The starting design is a 118-residue nanobody that sits against strands and loops of its target, a cupin domain-containing protein from Pseudomonadota. All structures and binding outcomes described here are computed predictions, not measurements.

Target sequence: MERSDLIFTDDARVAIITMSAGEESPWHHHTHVAKNIVCLSGNIVLQYGLQKTRVSLSPGQIHPIPPRVIHKLINSEKEPSSYLLIQKGSYDFVPSD

Starting nanobody: QVQLVESGGGLVQPGGSLRLSCVDSRSSSSSYDRNWYRQAPGKERELVAALLFTGRTRYADSVKGRFTISRDNAKNTVYLQMRDLKPEDTAVYYCNLSYPGDEFAQPWGQGTQVTVSS

Modelled complex:
Amino acid sequence: MERSDLIFTDDARVAIITMSAGEESPWHHHTHVAKNIVCLSGNIVLQYGLQKTRVSLSPGQIHPIPPRVIHKLINSEKEPSSYLLIQKGSYDFVPSD
Amino acid sequence: QVQLVESGGGLVQPGGSLRLSCVDSRSSSSSYDRNWYRQAPGKERELVAALLFTGRTRYADSVKGRFTISRDNAKNTVYLQMRDLKPEDTAVYYCNLSYPGDEFAQPWGQGTQVTVSS
Repeated sequence: MERSDLIFTDDARVAIITMSAGEESPWHHHTHVAKNIVCLSGNIVLQYGLQKTRVSLSPGQIHPIPPRVIHKLINSEKEPSSYLLIQKGSYDFVPSD
Repeated sequence: QVQLVESGGGLVQPGGSLRLSCVDSRSSSSSYDRNWYRQAPGKERELVAALLFTGRTRYADSVKGRFTISRDNAKNTVYLQMRDLKPEDTAVYYCNLSYPGDEFAQPWGQGTQVTVSS
């Protein structure tokens, strides 16, 4: 995973994230952070919530991720995919294995 | 083969003090926050203290005024000074490095046990 920070403060972040082919995040949530992700290139799969709802994001599509919602990001493509991360709140990382 | 290695845990009576250490072999990157988390049995892992890359500190409400995070840049070591320890502070303590908002958290170490009991 690569990233390019555009805005970076103690409680807000805007960044471009590039996921390698086949890369997956772990399942996790954030206690206070609200996120929005916007697909920029390729295809980003979001899985979220207790039902593990699966959404595929094409370039230009946006999806929110509220605080305490477990989620996972996947690039199932054979090439890199990228998204814009818009994040607000005090960051933490709570793994959900 | 970079690893974060926690140490300094142990058994302590209520009201006691411990200082946890975390050696970070990645050294001088100014882009990372340094964090201490803890996890008690049956509970989810929670952030306890963060030393942000800006130099600011952040603490969980349950430890404010009792815990202090600091770093020794010459030794690449992050400390958690814990004072006035309570039974509720009993947990395995983990350090990690993070970029805030990173979906791919850095690997966790094995942690160090802190037990507060009479």

Residues are numbered sequentially along each chain, not by an antibody scheme. In the binder's CDR3 loop, Pro100 rests on target Phe8 and Tyr91, Asp102 and Glu103 form salt bridges with target Arg3 and Lys35 respectively, and Phe104 lies against a patch that includes target Met1 and Met19. CDR2 gathers around target Asp10 and Phe8. The framework also takes part, with binder Tyr37, Glu44 and Leu47 meeting the target loop from Asp92 to Val94.

Trial 1 applies L52H/P100Q/G101Y, and predicted binding is greatly reduced. In the starting design, binder Leu52 touches target Asp10, Pro100 adds a backbone hydrogen bond with target Arg13 to its aromatic packing, and Gly101 grazes target Leu85, Gln87 and Tyr91. The variant cannot be placed reliably. Losing a rigid proline while adding a bulky neighbour may distort CDR3, but no single edit can be blamed.

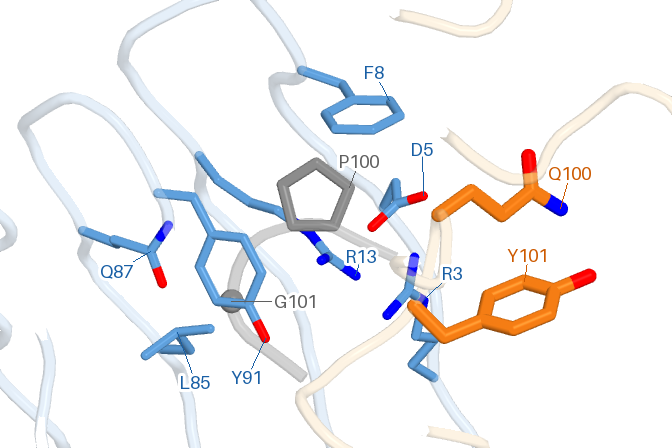
P100Q/G101Y overlaid on the earlier design's pose, with old side chains gray, new ones orange, and target residues including Phe8, Arg13 and Tyr91 blue. Here and below, any dashes link polar atoms that lie close in one sampled model; the text counts only contacts that most of the models share.

Trial 2 makes the edit G101P, and the modelled hold is neither tighter nor looser. Where glycine only brushed the surface, proline packs against target Arg3, Ala15 and Leu85. Binder Asp33 gains a salt bridge with target Arg13 and binder Tyr99 a backbone hydrogen bond to target Arg3, while binder Glu103 loses its bond to target His71. The added contacts bring no clear benefit, and glycine stays.

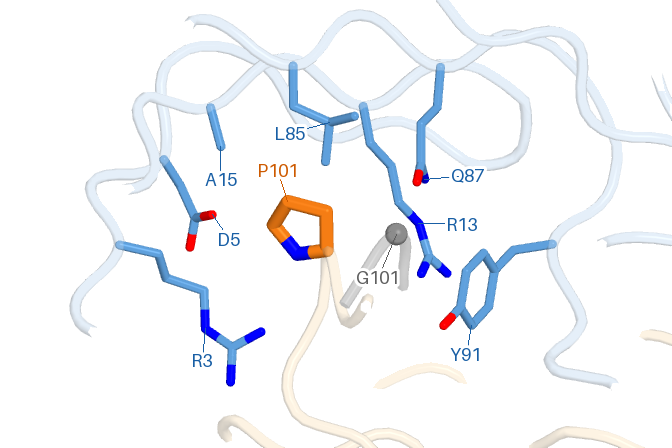
G101P among target residues including Arg3, Ala15 and Leu85.

In trial 3, with D102I/F104W, the binder is predicted to bind far more loosely. Binder Asp102 had paired with target Arg3, and binder Phe104 had covered target Met1, Met19, Glu23, Glu24 and Ser25. No dependable pose emerges for the variant. Isoleucine cannot form a salt bridge, and tryptophan may be too large for the phenylalanine's site, so either edit could be responsible.

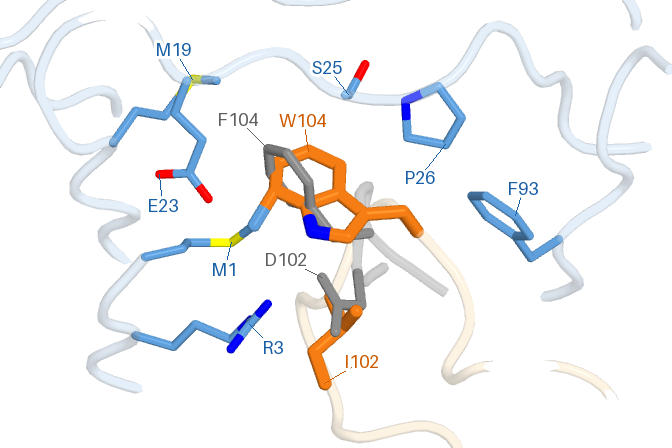
D102I/F104W with target residues including Met1, Arg3 and Met19.

Trial 4 compares F104V/A105S with the best design so far, and the existing design is the better predicted binder by a wide margin. Binder Ala105 had no lasting contact, whereas Phe104 had a broad one. The variant's placement is uncertain, but a short, branched valine probably cannot span the surface that the flat ring covered.

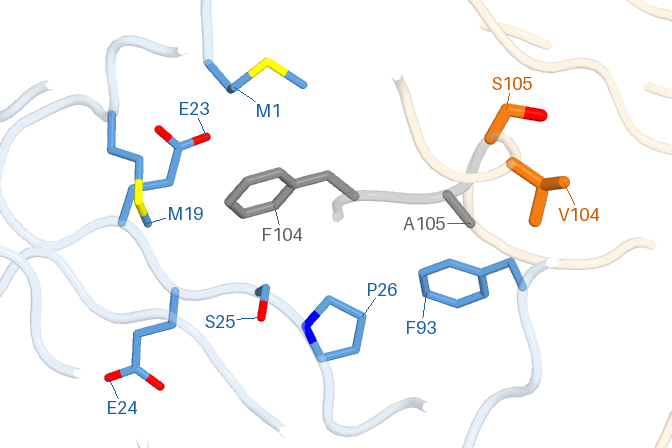
F104V/A105S overlaid on the earlier design's pose, with target Met1, Met19 and Glu23 to Pro26.

With S98L/P100M/F104L applied in trial 5, binding is expected to fall sharply. Binder Ser98 had only skimmed target Tyr91, but Pro100 and Phe104 were both well seated, and the variant finds no convincing position. All the new side chains are hydrophobic, which suggests that greasiness alone cannot replace shape and backbone constraint. The starting design remains the reference.

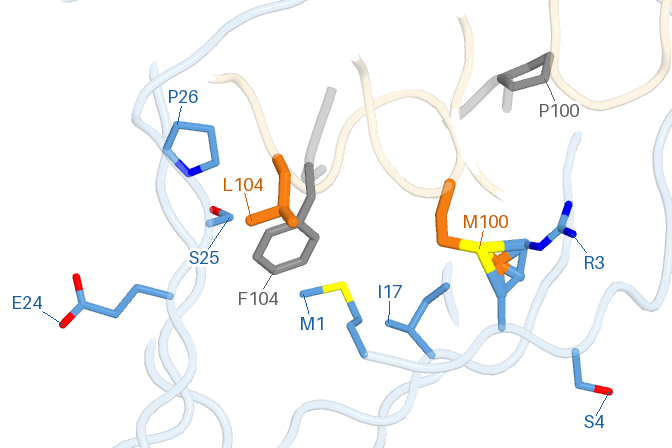
P100M/F104L with target residues including Met1, Arg3 and Ile17.

Trial 6 makes the edit E103D, and the modelled hold is tighter. Binder Glu103 had hydrogen-bonded to target His28 and His71 and paired with Lys35. Aspartate keeps the His28 contacts and the salt bridge, exchanges the His71 bond for one to target Tyr91, and packs against target Phe93. Being one methylene shorter, it seems to fit the same charge more snugly into this polar site, with less flexibility to lose. E103D is carried forward.

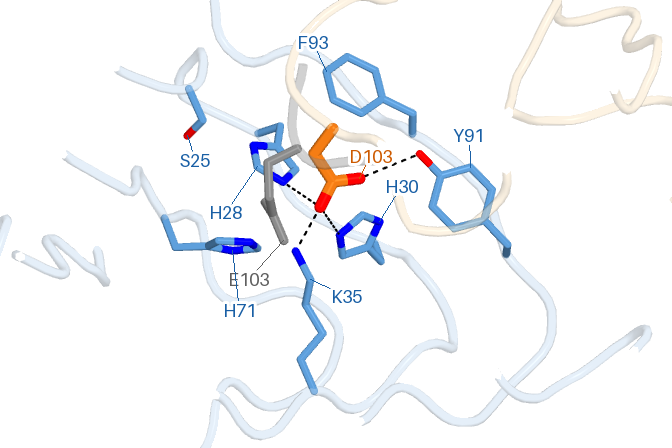
E103D among target His28, Lys35, His71, Tyr91 and Phe93.

In trial 7, with S31G/R56G/F104Y, the binder is predicted to bind much more loosely. Binder Ser31 had lightly touched target Phe8, and binder Arg56 had formed a salt bridge with target Asp10. The variant has no trustworthy pose. The glycines remove that charge pair and may loosen their loops, while tyrosine brings a hydroxyl to the methionine patch. Their separate effects are unknown.

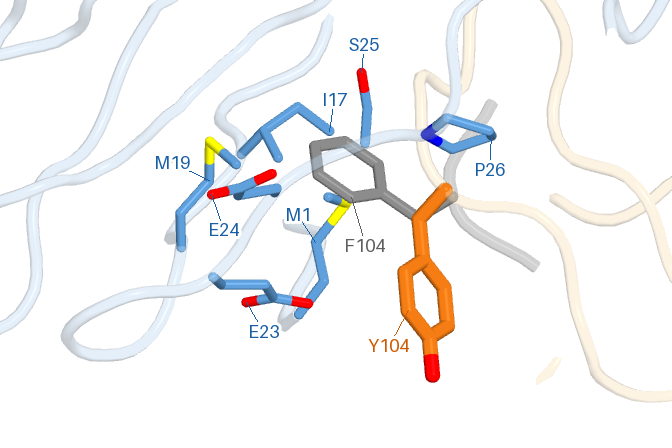
F104Y with target residues including Met1, Ile17 and Met19.

Trial 8 sets S98W/Q106M against the best design so far, and the predictions strongly favor the existing design. In that design, binder Gln106 hydrogen-bonds to target Tyr91 and leans on Phe93. Methionine makes no stable contact in its place. Binder Trp98 reaches target Phe93, where serine only grazed Tyr91, but binder Asp103 loses its own packing on Phe93. The large ring apparently cannot make up for the contacts lost around it.

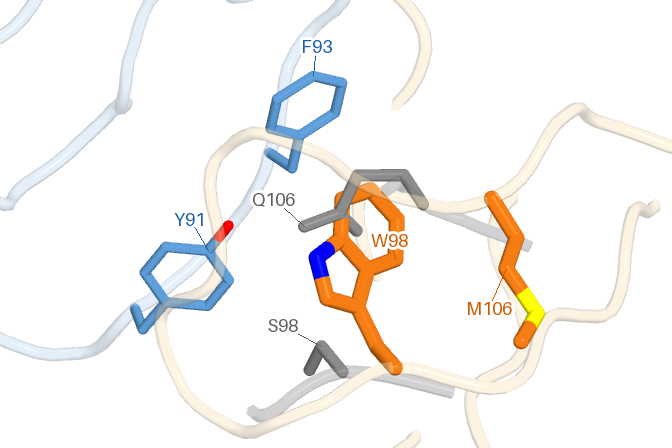
S98W/Q106M beside target Tyr91 and Phe93.

With R58N/P100F/Q106F applied in trial 9, predicted binding is greatly reduced. Binder Arg58 had hydrogen-bonded to the backbone of target Asp10 and touched Ser90, while binder Pro100 and Gln106 both met target Tyr91. The variant cannot be positioned with confidence. Asparagine has less reach than arginine, and the new rings may crowd the area around Tyr91, though neither explanation is isolated.

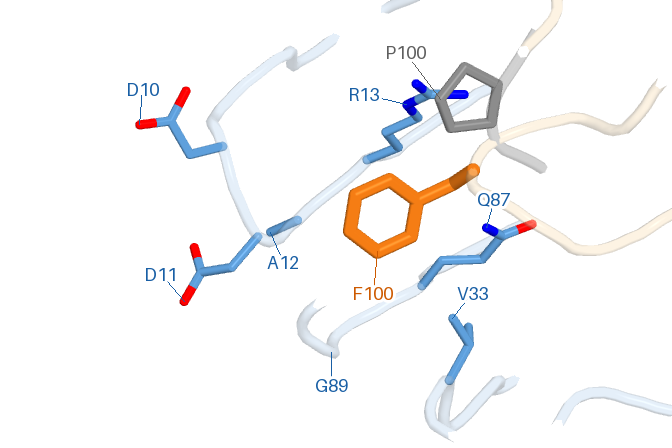
P100F with target residues including Asp10, Arg13 and Gln87.

Trial 10 makes the edit S31R, and the modelled hold is about the same. In CDR1, the binder's serine had scarcely reached target Phe8, and the longer arginine now lies against it. That extra packing appears to be worth little by itself, and the edit is not adopted here.

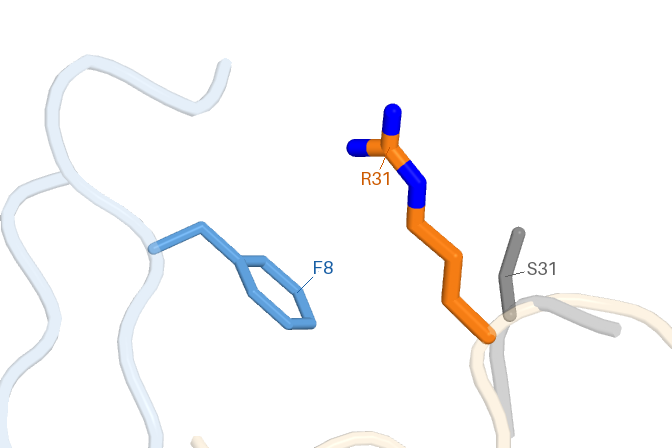
S31R beside target Phe8.

In trial 11, with T54S, the binder is predicted to bind far more loosely. Binder Thr54 had hydrogen-bonded to target Asp10, and the variant yields no reliable pose. Serine keeps the hydroxyl and lacks only a methyl group, so the contacts do not explain a loss this large.

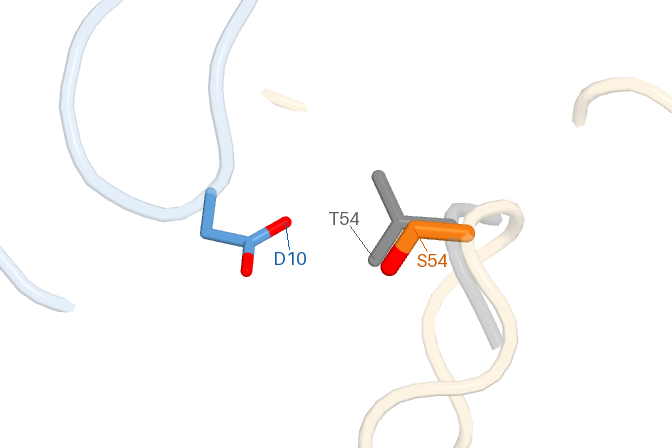
T54S overlaid on the earlier design's pose, beside target Asp10.

Trial 12 compares Y99K/A105D with the best design so far, and neither is the better predicted binder. Binder Tyr99 had rested on target Arg3, whereas lysine makes no lasting contact, and position 105 stays free of the target as either residue. Binder Trp108 gains packing on target Pro95, which may offset the loss. The edits seem tolerated but are not kept.

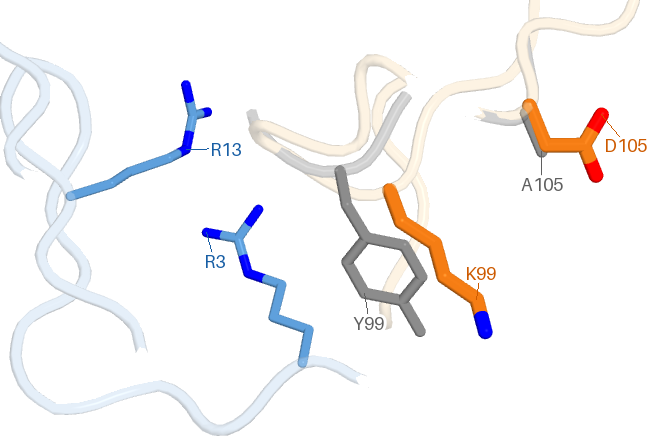
Y99K/A105D with target Arg3 and Arg13.

With F53W/R58A/Y99W applied in trial 13, binding is expected to drop steeply. Binder Phe53 had sat against target Phe8, Arg58 against target Asp10 and Ser90, and Tyr99 against target Arg3. The variant's placement is unresolved. Alanine cannot supply arginine's side-chain interactions, and the tryptophans may overfill spaces that suit smaller rings.

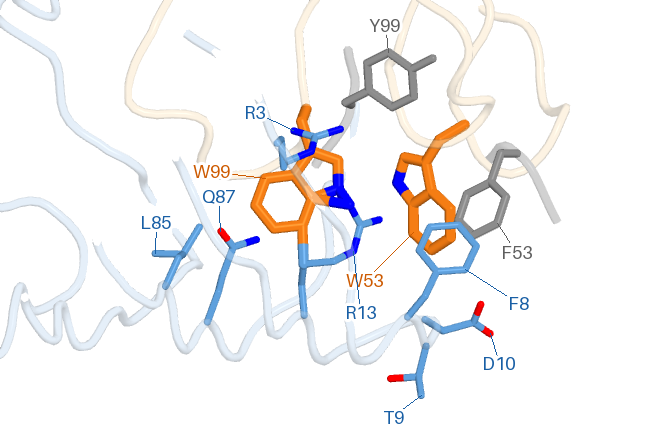
F53W/Y99W with target residues including Arg3, Phe8 and Arg13.

Trial 14 makes the edit D102A, and the modelled hold is far looser. Alanine still touches target Met1, as binder Asp102 did, but the salt bridge with target Arg3 is gone. Because this is a lone edit and the packing survives, it is good evidence that the charge pair matters.

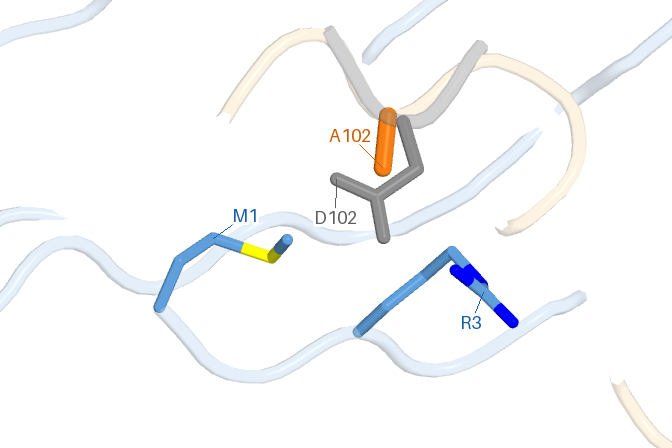
D102A beside target Met1 and Arg3.

In trial 15, with S31R/T54S, the binder is predicted to bind more tightly. Binder Arg31 turns serine's faint contact with target Phe8 into packing and now also forms a salt bridge with target Asp5. Binder Ser54 preserves threonine's hydrogen bond to target Asp10. Nearby, binder Phe53 gains contact with target Thr9, and binder Tyr99 both packs on and hydrogen-bonds to target Asp5.

Separately, one edit was neutral and the other strongly unfavorable, so their effects do not simply add. Perhaps together they permit a small shift that brings target Asp5 within reach. Both are carried forward alongside E103D.

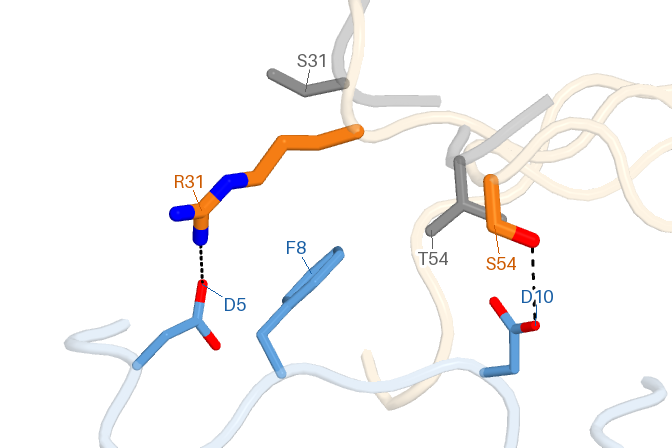
S31R/T54S with target Asp5, Phe8 and Asp10.

Trial 16 sets R31F against the best design so far, and the existing design is by far the better predicted binder. Binder Arg31 had engaged both target Asp5 and Phe8, and the variant settles into no credible pose. Phenylalanine could offer packing but cannot pair with an aspartate. Since serine was tolerated here in earlier designs, the ring's rigid bulk or a dependence of binder Ser54 on the arginine may also contribute.

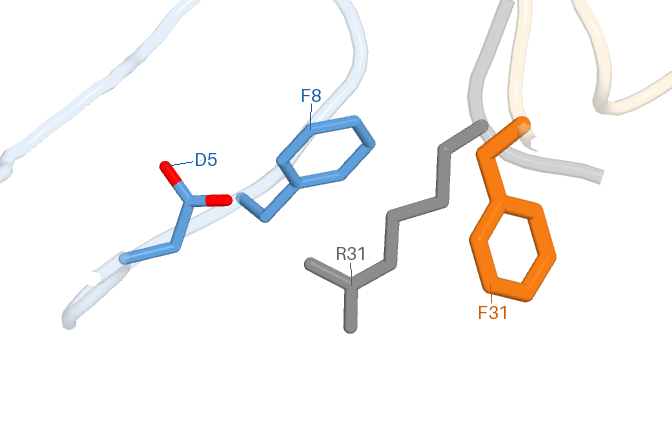
R31F overlaid on the earlier design's pose, beside target Asp5 and Phe8.

With D33N/R56K/A105Y applied in trial 17, predicted binding is enhanced. Binder Lys56 keeps arginine's salt bridge with target Asp10, and positions 33 and 105 have no persistent contact before or after. Binder Gly101 gains a backbone hydrogen bond to target Arg13, while binder Arg58 and Tyr99 lose packing on target Ser90 and Asp5 respectively. These contacts do not clearly explain the gain, which may come indirectly through loop shape. All three edits are kept, with none singled out for credit.

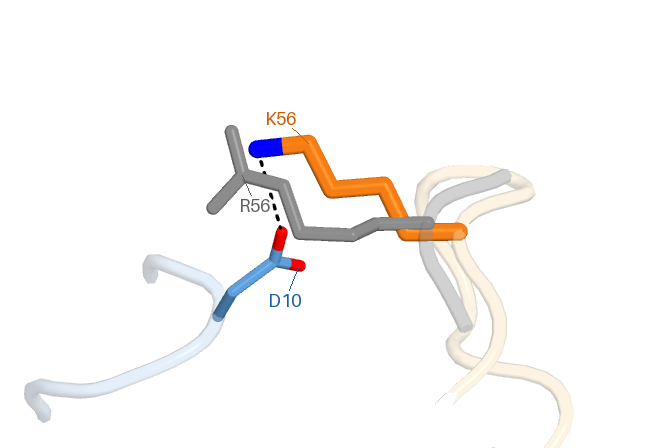
R56K beside target Asp10.

The best design overall carries S31R/D33N/T54S/R56K/E103D/A105Y. It is predicted to bind far better than the starting design, and its interface is modelled with confidence.

Final nanobody: QVQLVESGGGLVQPGGSLRLSCVDSRSSSSRYNRNWYRQAPGKERELVAALLFSGKTRYADSVKGRFTISRDNAKNTVYLQMRDLKPEDTAVYYCNLSYPGDDFYQPWGQGTQVTVSS

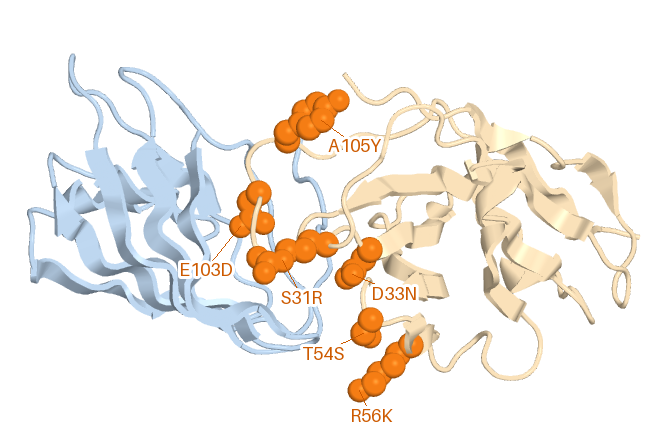
The whole final complex, with the target pale blue, the binder pale orange, and side chains that differ from the start as orange spheres.

Against this target, the predictions favor a CDR3 with two short acidic side chains. Binder Asp102 pairs with target Arg3, and binder Asp103 pairs with target Lys35 while hydrogen-bonding to His28, His30 and Tyr91. Around them, the favored binder keeps Pro100 on target Phe8 and Tyr91, Phe104 on the methionine patch, and a polar Gln106 at target Tyr91 and Phe93. Every variant that replaced one of these three fared much worse, though always with other edits present.

Along the target's stretch from Asp5 to Asp11, the predictions favor positive charges and hydrogen-bond donors. Binder Arg31 meets target Asp5, Ser54 and Lys56 meet target Asp10, and Arg58 meets target Asp11, while Phe53 supplies aromatic packing on target Phe8. The framework contacts from binder Tyr37, Glu44 and Leu47 remain at the interface but are untested.

Binder positions 99, 101 and 105 allow some variation. The changes to avoid are removing the charge at 102, exchanging Arg31 for phenylalanine, introducing Ser54 without Arg31 and, less certainly, placing larger hydrophobic side chains where a close fit or a hydrogen bond already exists.